The target was a type II toxin-antitoxin system HicB family antitoxin from Hymenobacter.

Target sequence: MELTVIIQQGEDGWITGQIEQIPAVISQGRTIEELKFMLRDALALYLETQQEMTAKAYQGQAYSRESFGQLNAA

Starting nanobody, numbered sequentially along the chain: QVQLQESGGGLVQAGGSLRLSCAASEHTDGIYITGWFRQAPGKEREFVAAIYVVIGKSYYADSVKGRFTISRDNAKRTQYLQMSSLKPEDTAVYYCAATEKVTSHLPESFVDYWGQGTQVTVSS

Computed backbone of the complex, before any changes:
Amino acid sequence: MELTVIIQQGEDGWITGQIEQIPAVISQGRTIEELKFMLRDALALYLETQQEMTAKAYQGQAYSRESFGQLNAA
Amino acid sequence: QVQLQESGGGLVQAGGSLRLSCAASEHTDGIYITGWFRQAPGKEREFVAAIYVVIGKSYYADSVKGRFTISRDNAKRTQYLQMSSLKPEDTAVYYCAATEKVTSHLPESFVDYWGQGTQVTVSS
Repeated sequence: MELTVIIQQGEDGWITGQIEQIPAVISQGRTIEELKFMLRDALALYLETQQEMTAKAYQGQAYSRESFGQLNAA
Repeated sequence: QVQLQESGGGLVQAGGSLRLSCAASEHTDGIYITGWFRQAPGKEREFVAAIYVVIGKSYYADSVKGRFTISRDNAKRTQYLQMSSLKPEDTAVYYCAATEKVTSHLPESFVDYWGQGTQVTVSS
């Protein structure tokens, strides 16, 4: 599975990008490469946020953790 | 709809301290980042500080690093800006801000909700 970015050119020289599969994740940059860098940073923050929210939902319950591995692309 | 209300502004002597508060009137589900901007007379509104609601990570404009601290009480849906070592150039209207976007840096254009502002005046 591949993530895709919707990219728009702004009027003030900023390029805005949004991860199509995870629409809350959005960033801007002066170049496509800067934009991708900022998006990867924002995605890491999003995943950290989701992990913390999930862990809080299990607070006070018994559970275990196991590695899931990687998803296979078809 | 999220409504943000600032409080705690006022007149303070240079070198002094002040704590601003911002309360949300309703549930803040979907808000990932809250923060503060400020606008001095005749100037553009500028970023001051932001905090990630869930993970508690914060970041600051260079001009306020070491002097200002942002914090949040999620149970009260309230964020705070503790301002210390205040200077006359900190005089501005301070606006509470919130966004449903996840981003590394919060430009003004990504803000989804604004407060009405509270005046801070630092006298020399």

All structures and binding outcomes described here were computed, and none should be taken as an experimental measurement.

The first design, carrying Lys101Tyr in CDR3, was a better predicted binder than the starting nanobody. Lysine had rested against Ile26 in a target strand, and tyrosine kept that contact while also reaching Ala24 in the adjoining loop. An aromatic ring probably covered this nonpolar patch more effectively than a flexible, charged chain. This design became the parent sequence.

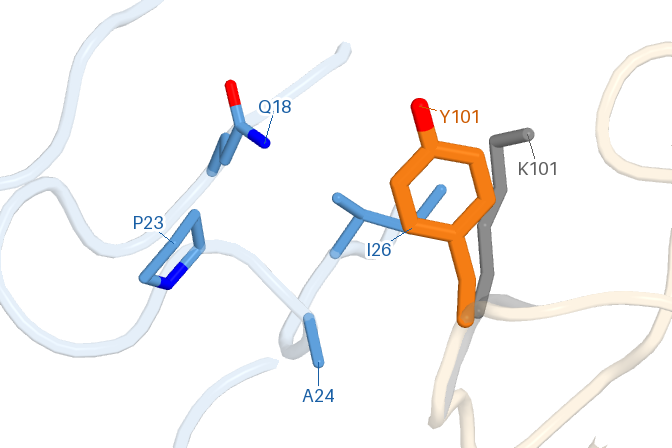
Lys101Tyr is shown with the old side chain in gray, the new one in orange, and target residues Gln18, Pro23, Ala24 and Ile26 in blue. The close-ups each come from a single predicted structure, whose polar contacts are dashed; only those that persist from model to model count as bonds in the text.

Ser104Tyr, also in CDR3, was strongly disfavored by the calculation and was discarded. Serine had lain against Asp41 of the target helix, whereas tyrosine met target Met38. Binder His105 lost its own contact with Met38, although binder Ile55 and Thr103 gained packing against target Leu45 and Ile26, respectively. The rearrangement suggested that the ring was too large for this site.

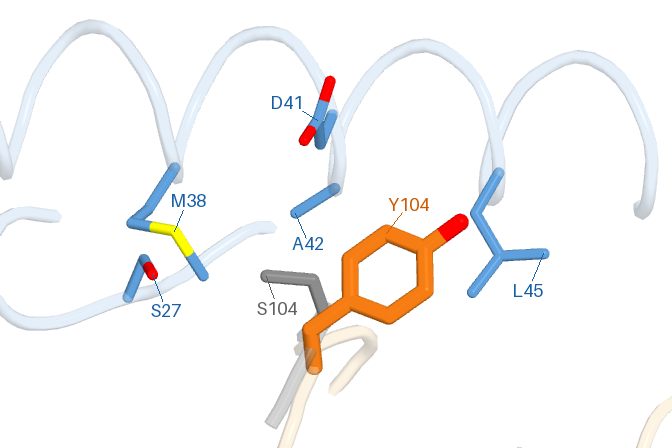
Ser104Tyr is shown beside target Met38, Asp41, Ala42 and Leu45.

With Phe110Gln in CDR3, the nanobody became a much poorer predicted binder. Phenylalanine had spanned the target strand residues Thr16, Ile26, Ser27 and Gln28, of which glutamine retained only Ile26. New contacts elsewhere, including a hydrogen bond from binder Ser104 to the backbone of target Met38, did not compensate. The strand surface appeared to suit a broad, nonpolar ring, and Phe110 was kept.

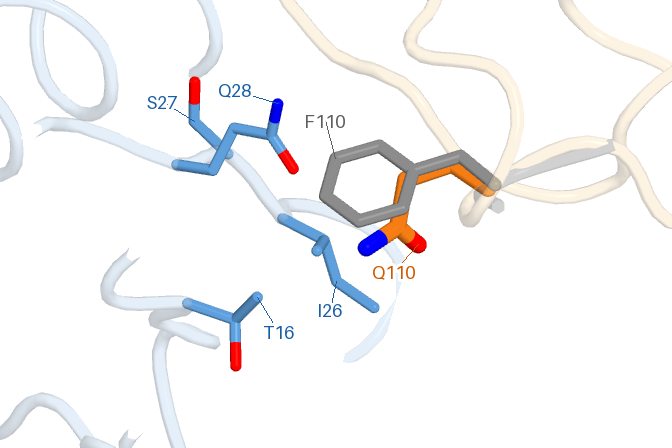
Phe110Gln is shown with target Thr16, Ile26, Ser27 and Gln28.

A design combining Tyr52Phe and Tyr59Asn in CDR2 with Ser104Val and Pro107Ser in CDR3 outperformed the parent sequence in silico. Where serine had touched target Asp41, Val104 also reached Met38 and Ala42, plausibly a good fit for a compact hydrophobic group. Binder Phe52 preserved the contact with target Leu45, Ser107 largely withdrew from target Gln28, and position 59 had no consistent partner before or after. Binder Lys57 also gained a salt bridge to target Glu48, while binder Ile55 and Thr103 settled against target Thr49 and Ile26. No single swap could be credited, and all four were carried forward.

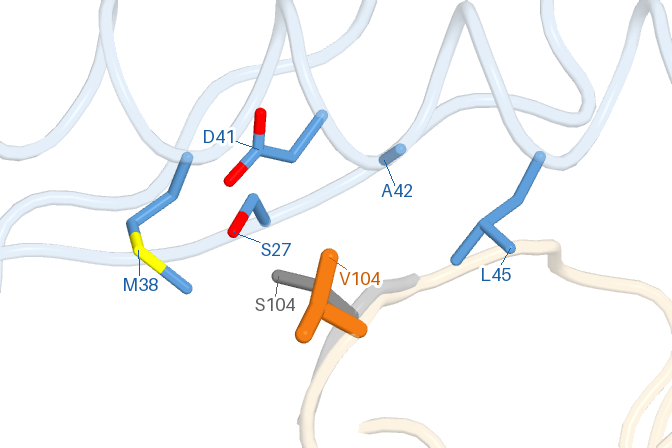
Ser104Val is shown among target Met38, Asp41, Ala42 and Leu45.

The CDR2 swap Ile55Phe made binding less likely, by the model, and was not retained. Isoleucine had contacted Glu48 and Thr49 on the target helix. Phenylalanine added target Glu52, while the salt bridge between binder Lys57 and target Glu48 disappeared. A larger ring may have been poorly suited to a spot flanked by carboxylates, which favor contact with water.

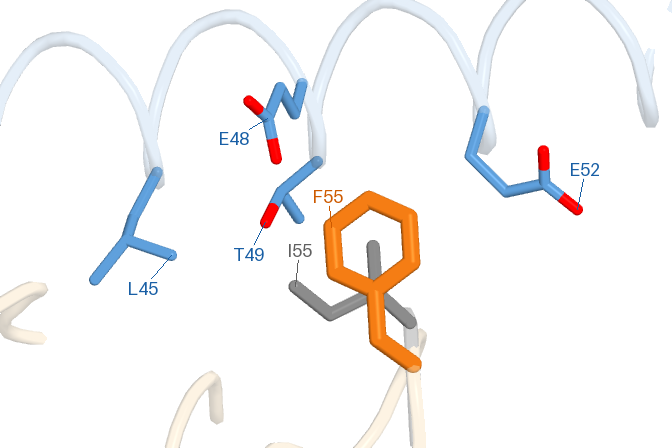
Ile55Phe is shown alongside target Leu45, Glu48, Thr49 and Glu52.

Tyr32Phe in CDR1, together with Phe52Leu, Ser107Glu and Ser109Asn, underperformed in silico. Without its hydroxyl, binder residue 32 still touched target Thr49 but could not hydrogen-bond to Gln50. Leu52 stayed against target Leu45, Glu107 leaned on target Gln28, and Asn109 only grazed the strands, while binder Ile55 parted from target Thr49. The missing hydrogen bond was a plausible cost, although it was not isolated. The parent sequence stood.

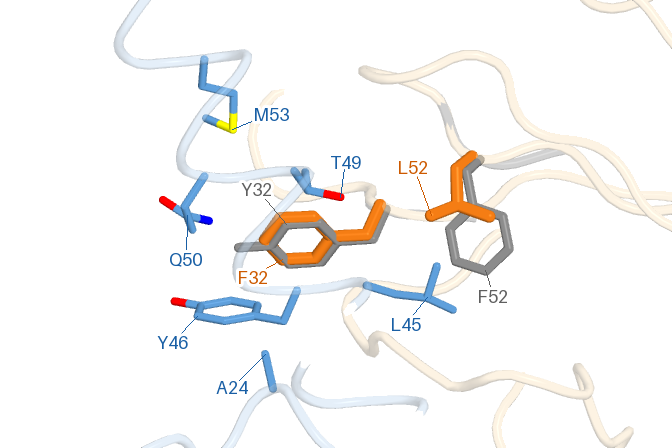
Tyr32Phe and Phe52Leu are shown with target Leu45, Tyr46, Thr49 and Gln50.

The calculation heavily disfavored the CDR3 combination of Thr103Arg, Ser107Thr, Ser109His and Phe110Tyr, which was dropped. In the parent sequence, Thr103 had hydrogen-bonded to the backbone of target Ile26, Phe110 had covered target Ile26 through Gln28, and both serines had been peripheral. The variant could not be placed reliably on the target, so disruption along the strand remained only a possible explanation.

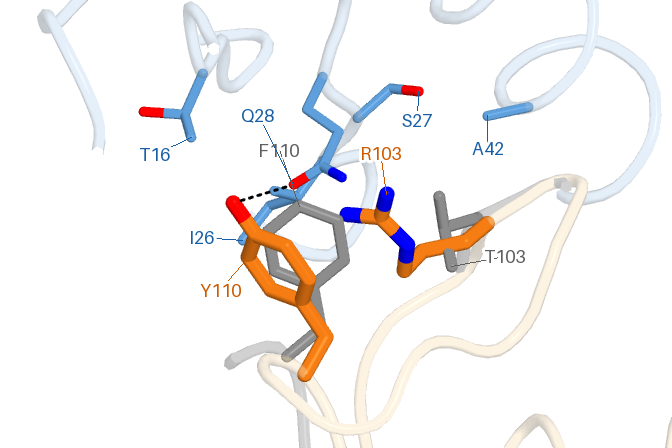
Phe110Tyr and Thr103Arg are shown near target Thr16, Ile26, Ser27 and Gln28.

Val54Thr and Lys57Pro in CDR2, made with His105Asn and Phe110Val in CDR3, gave a far poorer predicted binder. Thr54 retained valine's contacts with target Thr49, Glu52 and Met53, and residue 105 remained marginal. Pro57, however, could not form the salt bridge to target Glu48, and Val110 held target Ile26 while losing Ser27 and Gln28. The reduced strand coverage resembled that of Phe110Gln and may have contributed. None of these swaps was kept.

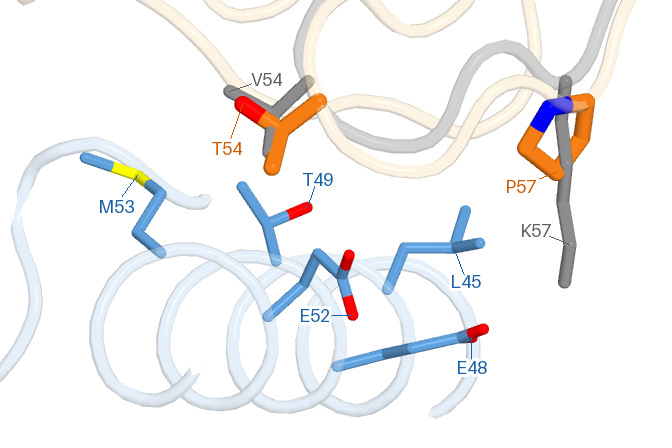
Val54Thr and Lys57Pro are shown beside target Glu48, Thr49, Glu52 and Met53.

The neighboring CDR3 swaps Glu100Trp and Tyr101Leu were disfavored by the calculation and set aside. Tryptophan, like glutamate, merely brushed target Ala24, and leucine touched target Ala24 and Ile26 just as tyrosine had. The contacts therefore did not explain the decline.

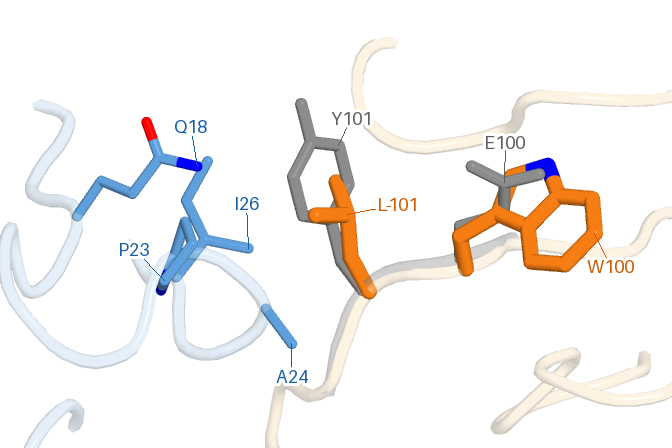
Tyr101Leu and Glu100Trp are shown with target Gln18, Pro23, Ala24 and Ile26.

Val104Tyr underperformed the parent sequence by a wide margin in silico. Tyrosine still met target Met38 and Asp41, but exchanged Ala42 for Leu45. Having now fared badly against both serine and valine, the ring seemed too bulky for the space beside the small target Ala42. Valine stayed in place.

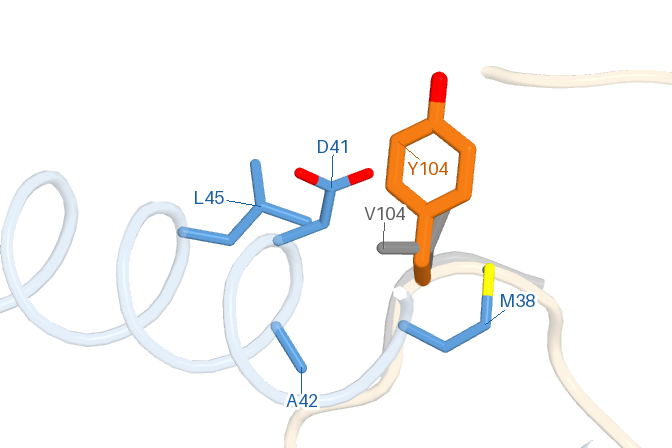
Val104Tyr is shown among target Met38, Asp41, Ala42 and Leu45.

By the model, Tyr32Val left the nanobody much less likely to bind, and it was rejected. Tyrosine had lain against target Thr49 and hydrogen-bonded to Gln50, whereas valine made no lasting contact. Binder Ile55 also lost touch with Thr49. This CDR1 position apparently needed enough length to reach the helix, and perhaps a polar tip as well.

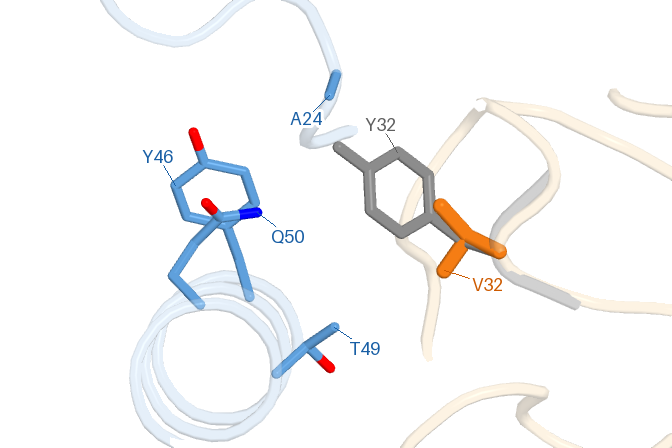
Tyr32Val is shown near target Ala24, Tyr46, Thr49 and Gln50.

The CDR2 swap Lys57Arg was neither favored nor disfavored by the calculation. Arginine reproduced lysine's salt bridge to target Glu48, as might be expected of another long, positive side chain. Binder Ile55 lost its contact with target Thr49 at no evident cost. The parent sequence kept lysine.

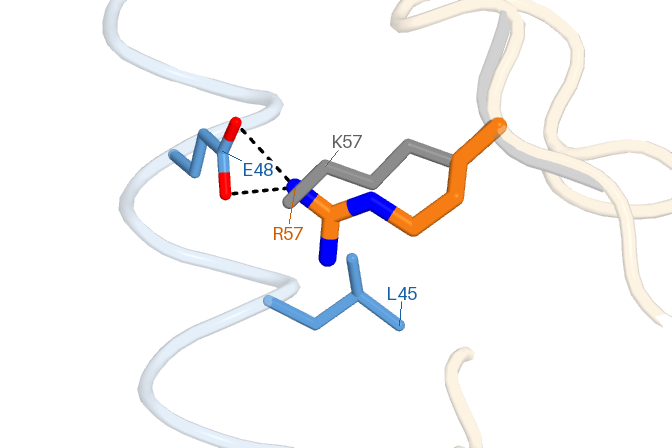
Lys57Arg is shown with target Leu45 and Glu48.

Pairing Gly56Asp in CDR2 with Asp112His in CDR3 produced a better predicted binder, and both swaps entered the parent sequence. Neither position engaged the target consistently before or after. Nearby, binder Lys57 gave up its salt bridge to target Glu48 and lay against Leu45 instead. An indirect effect on loop shape or charge distribution was possible, but the contacts gave no clear explanation. They did suggest that the salt bridge was dispensable.

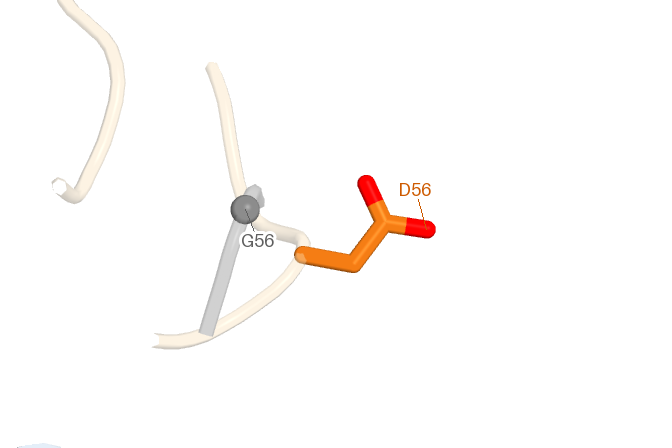
Gly56Asp is shown with no target residue near enough to be drawn.

The design bearing Tyr32Asn, Tyr101Arg, Val104Ile and Phe110Val was far less likely to bind, by the model, and was abandoned. It removed the aromatic side chains that had met target Tyr46, Thr49 and Gln50 on the helix, Ala24 in the loop, and the strand surface around Ile26. It also enlarged the residue facing target Ala42. No dependable binding arrangement emerged, so the damage could not be apportioned, although replacing Tyr32 or Phe110 alone had already been costly.

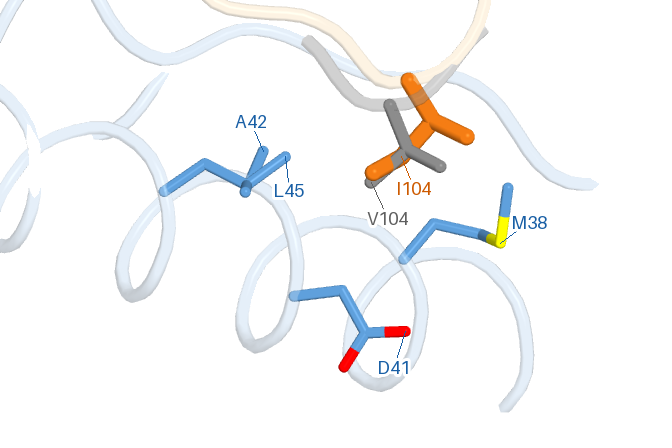
Val104Ile is shown beside target Met38, Asp41, Ala42 and Leu45.

Glu100Asp in CDR3 performed about as well as the parent sequence in silico and was not adopted. Both acidic side chains only skimmed target Ala24, so shortening the chain while preserving its charge probably changed little at the interface.

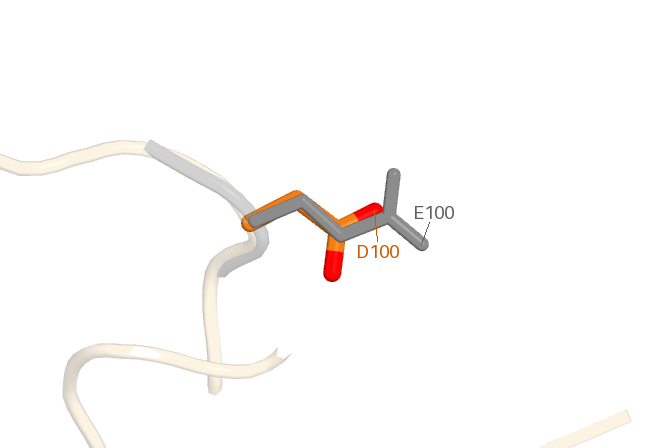
Glu100Asp is shown without target residues, none being close enough to draw.

Ile55Arg yielded a much poorer predicted binder. Arginine remained against target Glu48 and formed a salt bridge with it, but lost isoleucine's contact with Thr49. Exposed charge pairs often repay little of the cost of shedding water and ordering a long side chain. Taken with Ile55Phe, the result suggested a preference for a moderately sized aliphatic residue, and isoleucine was retained.

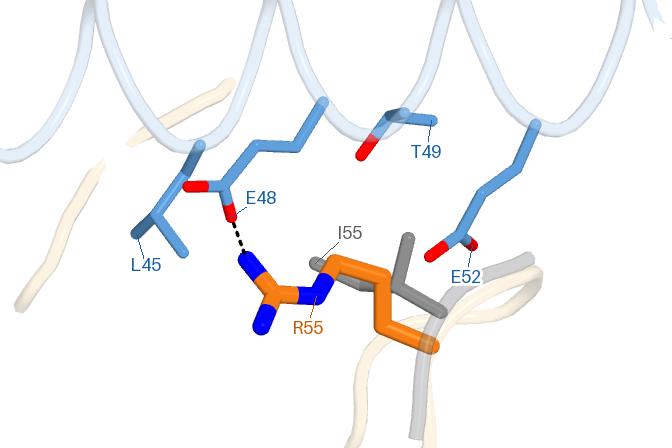
Ile55Arg is shown alongside target Leu45, Glu48, Thr49 and Glu52.

Tyr32Phe with Val54Pro was strongly disfavored by the calculation, leaving the parent sequence unchanged. Phe32 kept target Thr49 but lost Tyr46 and the hydrogen bond to Gln50, while Pro54 kept target Met53 but lost Thr49 and Glu52. Binder Ile55 picked up target Glu52, and binder Lys57 returned from target Leu45 to its salt bridge with Glu48. Both swapped positions thus covered less of the helix, and proline may also have constrained CDR2.

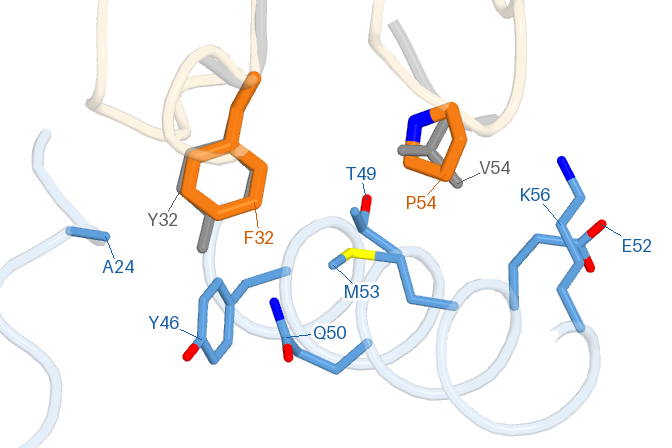
Val54Pro and Tyr32Phe are shown with target Tyr46, Thr49, Gln50, Glu52 and Met53.

Together, Tyr32Phe, Phe52Ile, Thr103Ala and Ser109Thr greatly underperformed in silico and were not carried forward. Phe32 traded target Tyr46 for Leu45 and lost the hydrogen bond to Gln50, and Ala103 lost the one to the backbone of target Ile26. Ile52 and Thr109 kept their predecessors' contacts, but binder Val54, Ile55 and Lys57 each shed some packing against the helix. Gains by binder Val102 at target Ala24 and Val25, and a hydrogen bond from binder Ser107 to target Gln28, were insufficient. The hydroxyl groups removed at positions 32 and 103 may both have mattered.

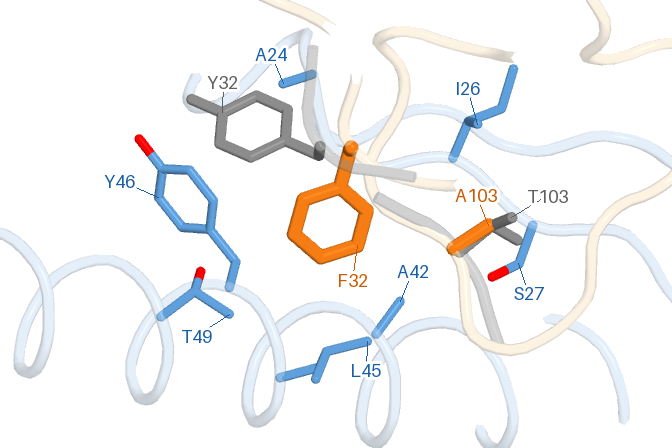
Tyr32Phe and Thr103Ala are shown near target Ala24, Ile26, Leu45, Tyr46 and Thr49.

Combining Ile55Arg, Thr103Ser, Val104Ala and Phe110Tyr made binding far less likely, by the model, and the parent sequence was again preferred. Binder Ile55 and Val104 had contacted the target helix, and Thr103 and Phe110 its strand surface. The variant's placement was too uncertain for new contacts to be assigned. Ile55Arg had been damaging alone, and the smaller residues at 103 and 104 may have removed further packing.

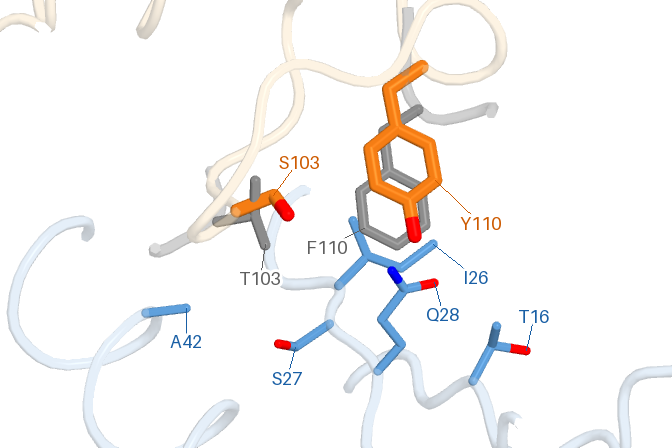
Phe110Tyr and Thr103Ser are shown with target Thr16, Ile26, Ser27 and Gln28.

The best design overall carried Tyr52Phe, Gly56Asp, Tyr59Asn, Lys101Tyr, Ser104Val, Pro107Ser and Asp112His. It was a far better predicted binder than the starting nanobody, and its interface was modelled with confidence.

Final sequence: QVQLQESGGGLVQAGGSLRLSCAASEHTDGIYITGWFRQAPGKEREFVAAIFVVIDKSNYADSVKGRFTISRDNAKRTQYLQMSSLKPEDTAVYYCAATEYVTVHLSESFVHYWGQGTQVTVSS

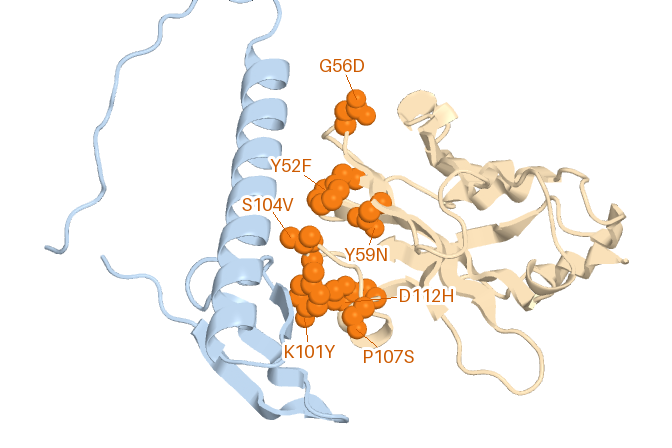
The final complex is shown with the target in pale blue, the binder in pale orange, and side chains that differ from the start as orange spheres.

Overall, the predictions favored a binder that covered both the target's strands and its helical surface with well-fitted, largely nonpolar side chains. On the strand side, binder Val102 formed backbone hydrogen bonds with target Ala24 and Ile26 while also touching Leu45 and Tyr46, although it was never varied. Around it, the favored design placed a tyrosine at 101 over target Ala24 and Ile26, a hydrogen-bonding threonine at 103, and a phenylalanine at 110 across target Thr16 and Ile26 through Gln28.

Along the helix, the calculations favored a compact residue such as valine at binder position 104, facing target Met38, Asp41 and Ala42, and a tyrosine at 32 that could reach target Tyr46 and Thr49 and hydrogen-bond to Gln50. Binder Phe52, Val54 and Ile55 supplied hydrophobic cover from target Leu45 to Met53, and position 57 tolerated lysine or arginine. The preferences at 52, 54 and 103 were less certain because they rested on combined swaps. The predictions argued against tyrosine at 104, phenylalanine or arginine at 55, and smaller replacements for the rings at 32 and 110, and they gave no reason to sacrifice close packing for a salt bridge to target Glu48.